# Review of nanobody designs against a Variovorax NIPSNAP protein

The target was a NIPSNAP protein from Variovorax, and the sequence used may represent one domain of it. The site consisted of a largely helical stretch and its neighbouring strands and loops, where proline, alanine and isoleucine lay among several arginines.

Target sequence: MSSKHLFIEQWTPRPAWIARTPAERRAFADAVLGAIEAMKAGGIRTLGWGAADRGVDHADPAAAFWAVWEMDSAEAVAGFRQGVEASGWYTLFEQHNTTGVAQTPAQVLELLAGLPS

Starting nanobody sequence: EVQLVESGGGLVQPGGSLRLSCAASGFTLSSDHLIGWVRRAPGKGEELVAYIAPSAGLTDYADSVKGRFTISADISKNTAYLQMNSLRVEDTAVYYCAKYTSVGDSQEIHWGQGTLVTVSS

Backbone model:
């Protein structure tokens, strides 16, 4: 397996986002779309975005929206993290991140089976 | 006519609790609307402290009140609530219920008349 990473974002709009006008929100969204396109050259690509299905069992109540990304390297992950911070995203959205090197189910299950007792 | 009537304000000691109510008429809370609680303290600007969008299933809070305030709605009573716990002197403000509506590039806000919350020893 190459050093590909997955990055999972889950967020809910903060009051700061609600206090913006529709025009301000669209301008920010357009800038984000442009950044997504530009990031492809750096080995960063989306795998999917969506609104959360609140009807699923064990749903995370703090997650209203989600996105999943794939990055080609740890350097791409670092650049992505820096870019999201610099964009002001976290001042507008309450977000939780999960990231790591992509592994197979067998690899992860072996780690789980081997945990200390 | 859209109307929002706040109630439940008053004087409370630090660490105490209050529940604010916002009775809506002229529209239904279950429709595609966002209700916010905005506070204005003397010498300070307006702060949107919590919002609820019932049709979208969204709520969130300003960092200044997170963990202490809870917004909710009772659709059957067409009423939104703000439960305020662990109150602090800096929570002293007039609290307004506000209906946020977006049309095109603009945001329309319908305001209630406000209810005073005073947190003091």
């Amino acid at each position: 397996m190459s050093s590909k990473h997955l990055f999972i974002e889950q967020w809910t709009p903060r009051p700061a986002w609600i206090a913006r006008t529709p025009a301000e929100r669209r301008a920010f969204a357009d800038a984000v779309l442009g950044a997504i396109e530009a990031m492809k050259a750096g080995g960063i690509r989306t795998l999917g975005w969506g609104a959360a299905d609140r009807g699923v069992d064990h749903a995370d109540p703090a997650a209203a929206f989600w996105a999943v990304w794939e990055m080609d390297s740890a350097e791409a992950v670092a650049g992505f993290r820096q870019g999201v911070e610099a964009s002001g995203w976290y001042t507008l959205f309450e977000q939780h991140n999960t990231t790591g090197v992509a592994q197979t189910p067998a690899q992860v299950l072996e780690l789980l089976a081997g945990l200390p007792s | 006519e859209v109307q929002l009537v706040e109630s439940g304000g008053g004087l409370v000691q630090p660490g105490g609790s209050l529940r604010l109510s916002c009775a809506a008429s002229g529209f239904t809370l279950s429709s595609d609307h966002l209700i916010g609680w905005v506070r204005r303290a003397p010498g300070k600007g307006e702060e949107l402290v919590a919002y609820i969008a019932p049709s979208a299933g969204l709520t969130d809070y300003a960092d200044s009140v997170k963990g202490r305030f809870t917004i909710s709605a009772d659709i059957s009573k067409n009423t939104a609530y703000l439960q305020m716990n662990s109150l602090r002197v800096e929570d002293t403000a007039v609290y307004y219920c506000a209906k946020y509506t977006s049309v095109g590039d603009s945001q329309e806000i319908h305001w209630g008349q406000g209810t005073l919350v005073t947190v003091s020893s």

Numbering runs sequentially along each chain and follows no antibody scheme. All structures and binding effects were computed rather than measured, and may be mistaken.

In the starting model, the binder's Leu34, Leu48 and Tyr51 together covered a nonpolar patch formed by the target's Pro13, Pro15 and Ile18. The binder's CDR3 reached along the helical stretch to target Arg26, while its framework residues Asp63 and Lys66 formed salt bridges with target Arg14 and Glu94, respectively. This nanobody served as the first lead.

## 1. Y100L/G104L/S106F

Y100L/G104L/S106F, all in CDR3, scored far below the starting design. The backbone of binder Gly104 had hydrogen-bonded to target Arg26, while Tyr100 and Ser106 had only grazed target Ile18 and Pro22. The variant could not be placed reliably, so its contacts were unknown. Replacing a flexible glycine may have distorted the loop, but no single substitution could be blamed.

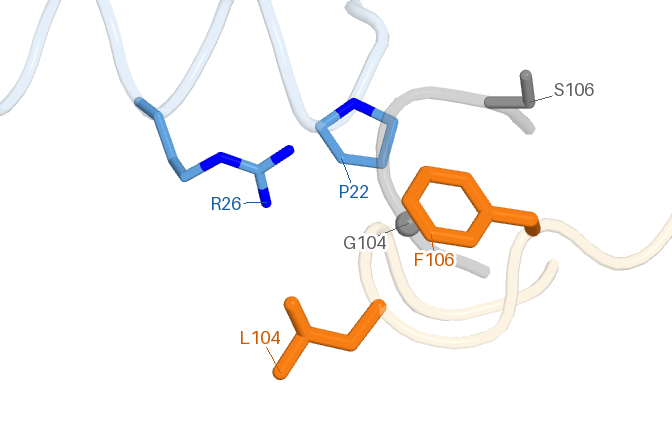
S106F and G104L are overlaid on the earlier pose near target Pro22 and Arg26, with old side chains gray, new ones orange and target residues blue. Only one of the repeated predictions is pictured each time, with dashes for its possible hydrogen bonds; only those that persist from model to model count as bonds in the text.

## 2. L58F/D105F/Q107I

Predicted affinity fell sharply with L58F/D105F/Q107I. In the current lead, CDR3 Asp105 formed a salt bridge with target Arg26, Gln107 hydrogen-bonded to the backbone of target Ile18, and CDR2 Leu58 made only glancing contacts. No dependable complex emerged for the variant. Phenylalanine cannot give Arg26 the same polar partner, which was one plausible cause among the three changes.

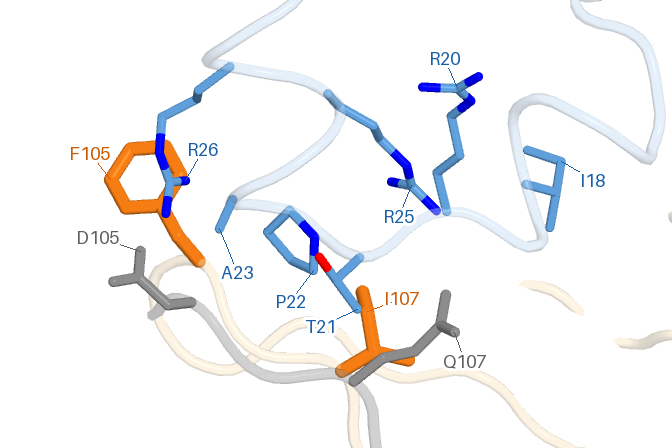
D105F and Q107I are laid onto the earlier pose beside target Ile18, Ala23 and Arg26.

## 3. G57P/D105N

G57P/D105N was predicted to be neutral and was not carried forward. In CDR2, proline gave up the backbone hydrogen bond between Gly57 and target Arg54, keeping only a faint contact. In CDR3, Asn105 stayed against target Ala23, added a backbone-to-backbone hydrogen bond with it, and exchanged the Arg26 salt bridge for a hydrogen bond. This suggested that a small, uncharged polar residue could serve at 105, although the two substitutions might have offset each other.

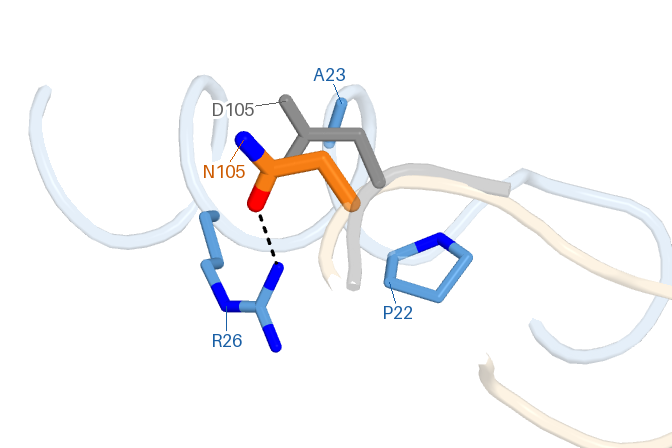
D105N is shown with target Pro22, Ala23 and Arg26.

## 4. S102D

S102D scored far above the current lead and replaced it. Ser102, in CDR3, had only brushed target Pro22 and Arg25, whereas aspartate rested against the proline and formed a salt bridge with the arginine. Its extra reach and negative charge probably suited this positively charged face of the helix. Because it was made alone, the gain belonged to this substitution.

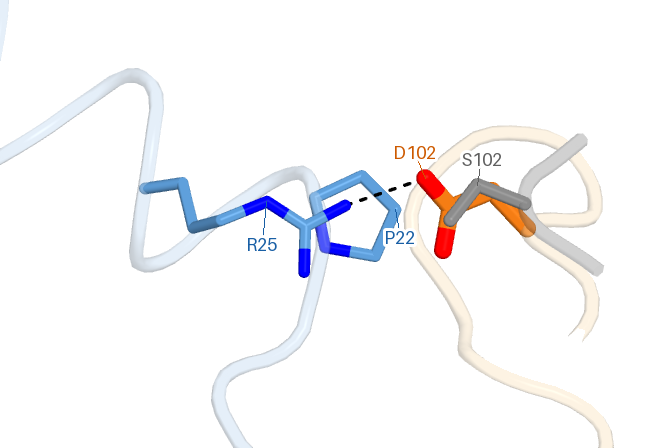
S102D is shown beside target Pro22 and Arg25.

## 5. G57W/Y100L/D105M

G57W/Y100L/D105M was predicted to be strongly deleterious relative to the current lead, which now carried Asp102. Binder Gly57 had made a backbone hydrogen bond to target Arg54, Tyr100 had lightly touched target Ile18, and Asp105 had engaged target Ala23 and Arg26. The variant had no trustworthy placement. Bulk at 57, loss of the ring at 100 or loss of polarity at 105 could each have contributed.

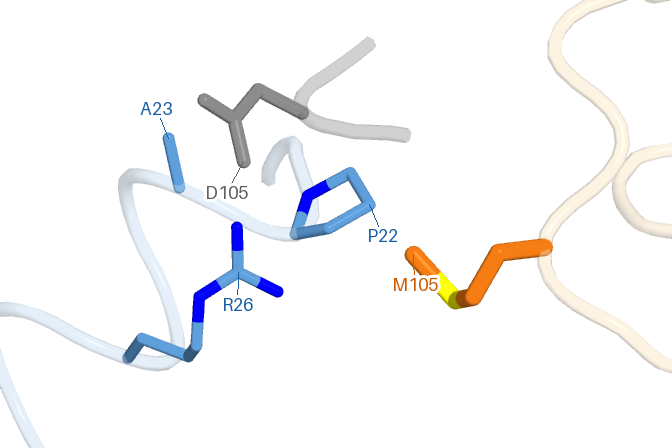
D105M is superimposed on the earlier pose with target Pro22, Ala23 and Arg26.

## 6. Y51N

With Y51N alone, predicted affinity fell steeply. Tyr51, in CDR2, had lain against target Pro13, Pro15 and Ile18 while hydrogen-bonding to the Pro13 backbone. The asparagine variant gave no convincing binding mode. Aromatic rings stack well against prolines, and asparagine was probably too short and polar to cover this patch, despite its ability to form hydrogen bonds.

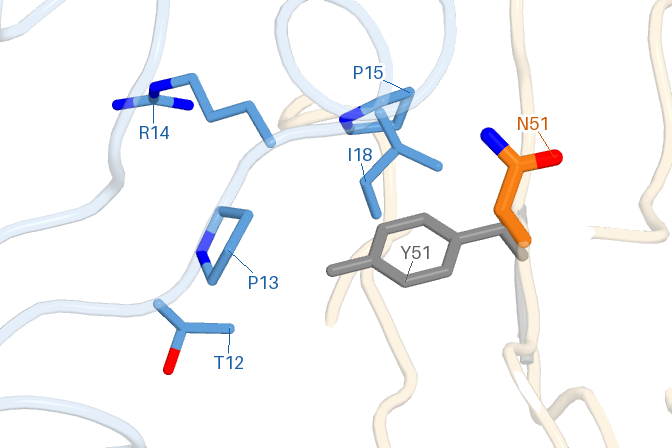
Y51N is shown among target Pro13, Pro15 and Ile18.

## 7. D105F/Q107I

The CDR3 pair D105F/Q107I scored far below the current lead. There, binder Asp105 contacted target Ala23 and Arg26, while Gln107 hydrogen-bonded to the backbones of target Ile18 and Arg20 and leaned on Thr21. The variant's position on the target was uncertain. These substitutions had also appeared in design 2, so the pair was damaging without L58F, though their separate shares remained unresolved.

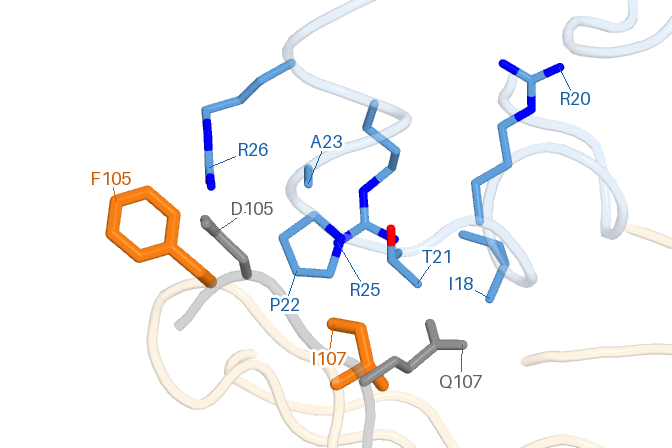
Q107I and D105F are overlaid on the earlier pose near target Ile18, Arg20, Thr21, Ala23 and Arg26.

## 8. S31G/L34A

Predicted affinity rose with S31G/L34A, and both CDR1 substitutions joined Asp102 in the current lead. Position 31 had no stable target contact before or after, and Ala34 retained little of leucine's contact with target Ile18. Elsewhere, binder Leu58 settled against target Pro13 and binder Tyr100 against target Ala19. The smaller residues may have let neighbouring loops seat more closely, but neither substitution was tested alone.

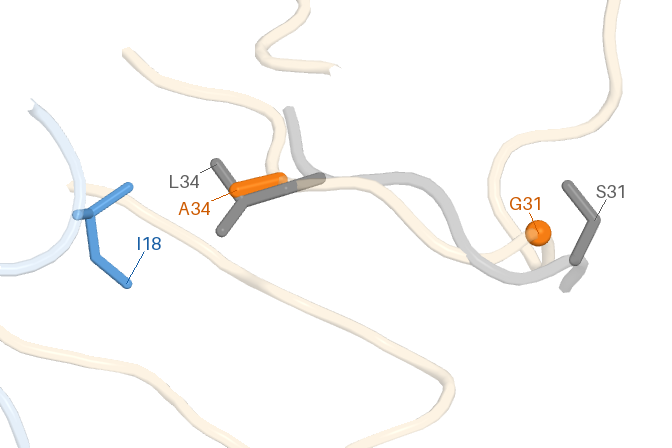
L34A and S31G are shown with target Ile18.

## 9. D105W/Q107Y

D105W/Q107Y brought a large fall in predicted affinity. It removed the binder aspartate that paired with target Arg26 and the glutamine that hydrogen-bonded to the target backbone at Ile18 and Arg20. No reliable model showed what replaced those contacts. Two large aromatic residues may have been hard to fit where CDR3 ran close to the helical stretch.

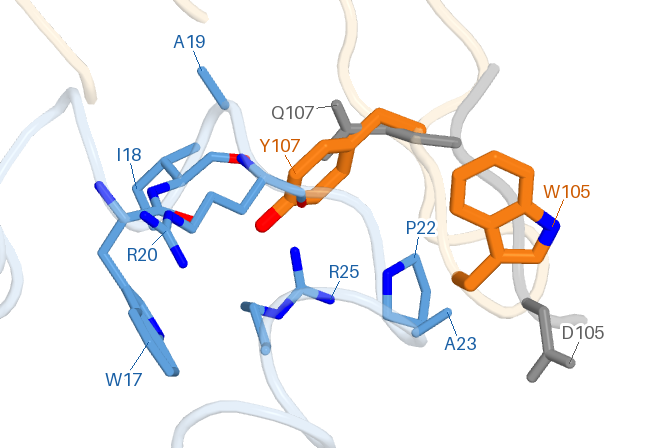
Q107Y and D105W are laid onto the earlier pose near target Ile18, Ala19, Arg20 and Ala23.

## 10. A53I/L58W/Q107L

A53I/L58W/Q107L was predicted to be beneficial, and all three substitutions were carried forward. In CDR2, Trp58 kept leucine's contact with target Pro13 and extended over the strand residues Ala64 and Phe65. Binder Ile53 just reached target Ile18, where alanine had made no lasting contact. In CDR3, Leu107 lost glutamine's hydrogen bonds but lay against target Ala19 as well as Thr21.

Broader nonpolar contact plausibly outweighed the lost bonds, although the credit could not be divided. The gain came despite binder Asp63 moving near the like-charged target Glu94, and binder Lys66 fitting less snugly against that glutamate.

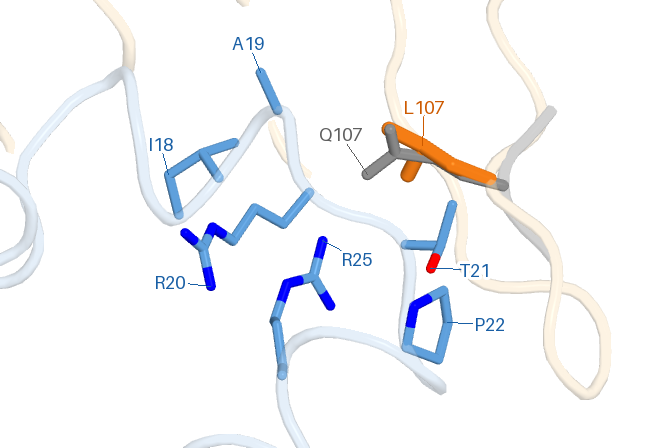
Q107L is shown with target Ile18, Ala19, Arg20 and Thr21.

## 11. G104W/L107S

G104W/L107S scored far below the current lead. Binder Gly104 had sat at the edge of target Pro22 and Arg26, and Leu107 had covered target Ala19 and Thr21. The variant could not be positioned with confidence. Tryptophan may have crowded the loop, serine may have left the nonpolar surface uncovered, or both effects may have acted together.

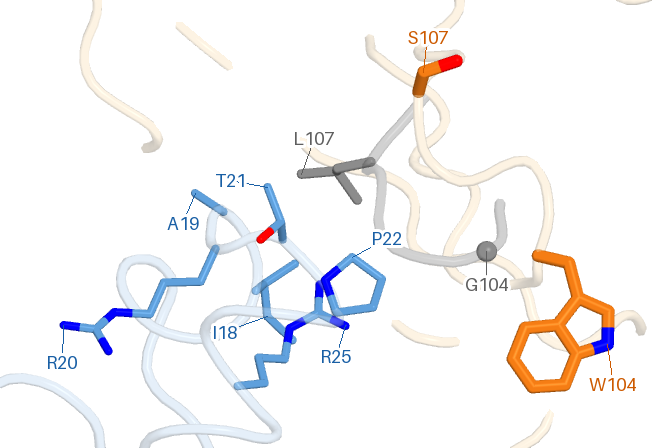
L107S and G104W are superimposed on the earlier pose beside target Ala19, Thr21 and Pro22.

## 12. A34L/D102G/G104E

Predicted affinity fell heavily with A34L/D102G/G104E. Binder Ala34 and Gly104 had made only marginal contacts, whereas Asp102 had engaged target Pro22 and Arg25. No credible complex was obtained. Loss of the Arg25 salt bridge was a likely contributor, given design 4, and an acidic residue two positions along did not rescue this combination.

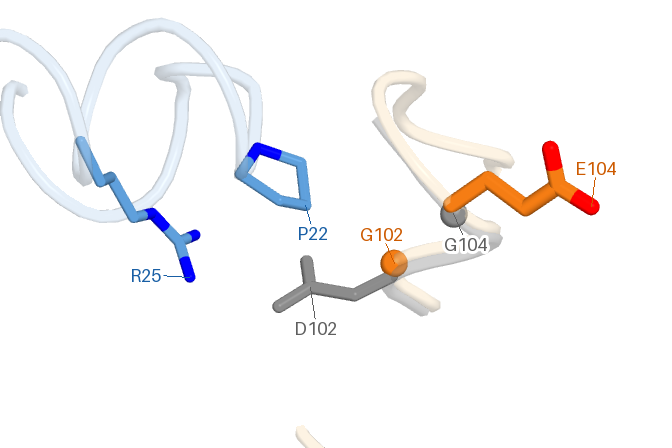
D102G and G104E are shown near target Pro22 and Arg25.

## 13. Y51M

The single substitution Y51M was predicted to be strongly deleterious. The binder's tyrosine had spanned target Pro13, Pro15 and Ile18, and with methionine the model found no settled arrangement. Methionine is hydrophobic but has neither a flat ring nor a hydroxyl for the Pro13 backbone. Together with Y51N, this suggested a need for tyrosine's shape, its hydrogen bond or both.

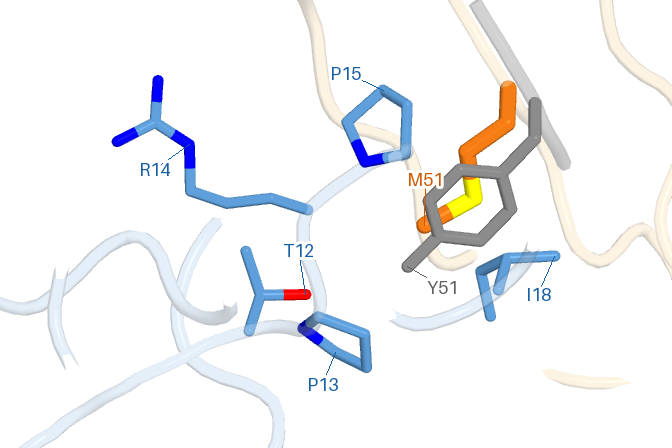
Y51M is shown among target Pro13, Pro15 and Ile18.

## 14. I53Y/Y100W/L107F

I53Y/Y100W/L107F scored far below the current lead. Binder Ile53 had skimmed target Ile18, Tyr100 had rested on target Ala19, and Leu107 had met target Ala19 and Thr21. Enlarging all three side chains around this short stretch may have overfilled the interface, but without a dependable pose that remained an inference.

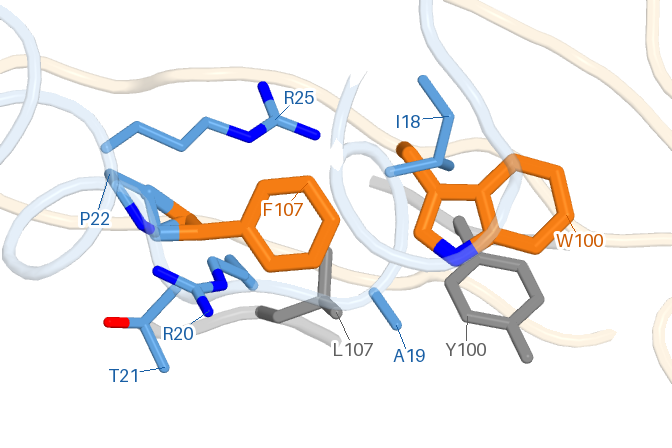
L107F and Y100W are shown beside target Ile18, Ala19 and Thr21.

## 15. Y51M/Y100M/G104E

A steep fall in predicted affinity followed Y51M/Y100M/G104E. The binder lost the Tyr51 ring over the target's proline patch, the Tyr100 ring on target Ala19, and the glycine near target Pro22 and Arg26. Its placement was again unresolved. Y51M alone had produced a large fall, so this design said little about the other two substitutions.

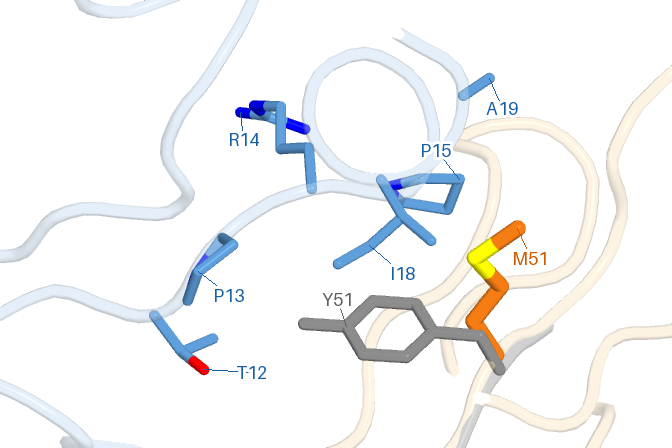
Y51M is overlaid on the earlier pose with target Pro13, Pro15, Ile18 and Ala19.

## 16. I53F/S106T

I53F/S106T scored about level with the current lead and was not adopted. Binder Phe53 lost isoleucine's slight contact with target Ile18, while Thr106 grazed target Pro22 much as serine had. Binder Trp58 gained contact with target Ile18, and binder Asp60 lost contact with target Thr12. Both substituted positions appeared peripheral, which may explain why the changes were tolerated.

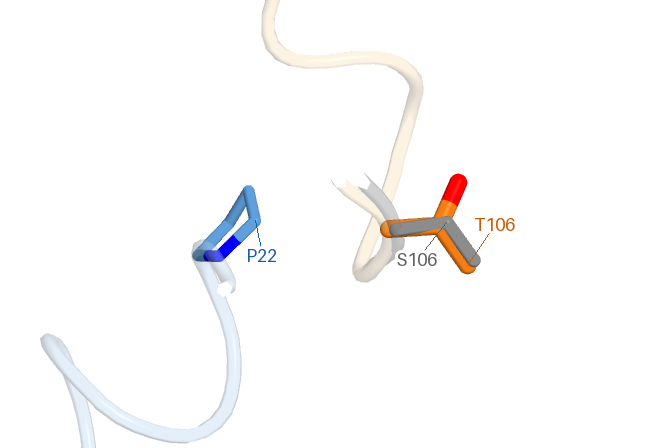
S106T is shown next to target Pro22.

## The best design and what the predictions favored

Design 10 was the best overall. It carried S31G/L34A/A53I/L58W/S102D/Q107L, scored far above the starting nanobody and had a confidently predicted interface.

Final nanobody sequence: EVQLVESGGGLVQPGGSLRLSCAASGFTLSGDHAIGWVRRAPGKGEELVAYIIPSAGWTDYADSVKGRFTISADISKNTAYLQMNSLRVEDTAVYYCAKYTDVGDSLEIHWGQGTLVTVSS

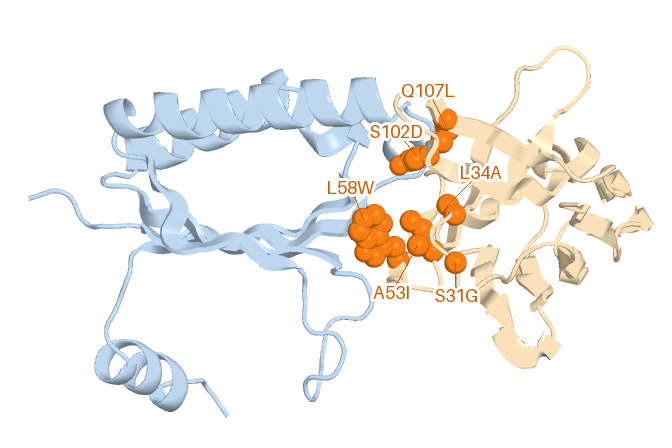
The whole final complex is shown with the target pale blue, the binder pale orange and the side chains that differ from the start as orange spheres.

Over the target's nonpolar patch, the predictions favored tyrosine at binder position 51, covering Pro13, Pro15 and Ile18 with framework Leu48 alongside. At the target's basic helix, they favored aspartate at 102 for Arg25, and a small polar residue at 105, aspartate or possibly asparagine, for Arg26. The evidence was firmest for Tyr51 and Asp102, where substitutions were made singly.

Around those positions, the favored binder placed Trp58 over target Pro13, Ala64 and Phe65, Tyr100 on target Ala19, and Leu107 across target Ala19 and Thr21, with small residues at 31 and 34. Those preferences rested on combined substitutions. The framework salt bridges from Asp63 to target Arg14 and from Lys66 to target Glu94 persisted but were never tested.

The predictions argued most directly against asparagine or methionine at binder position 51. Every design that replaced Tyr100 or Gly104, or put a large hydrophobic residue at 105, also scored far lower, though always with other changes present. The pattern favored keeping both tyrosines and that glycine, fitting hydrophobic side chains to the target's nonpolar surfaces, and giving its helical arginines compact acidic or polar partners.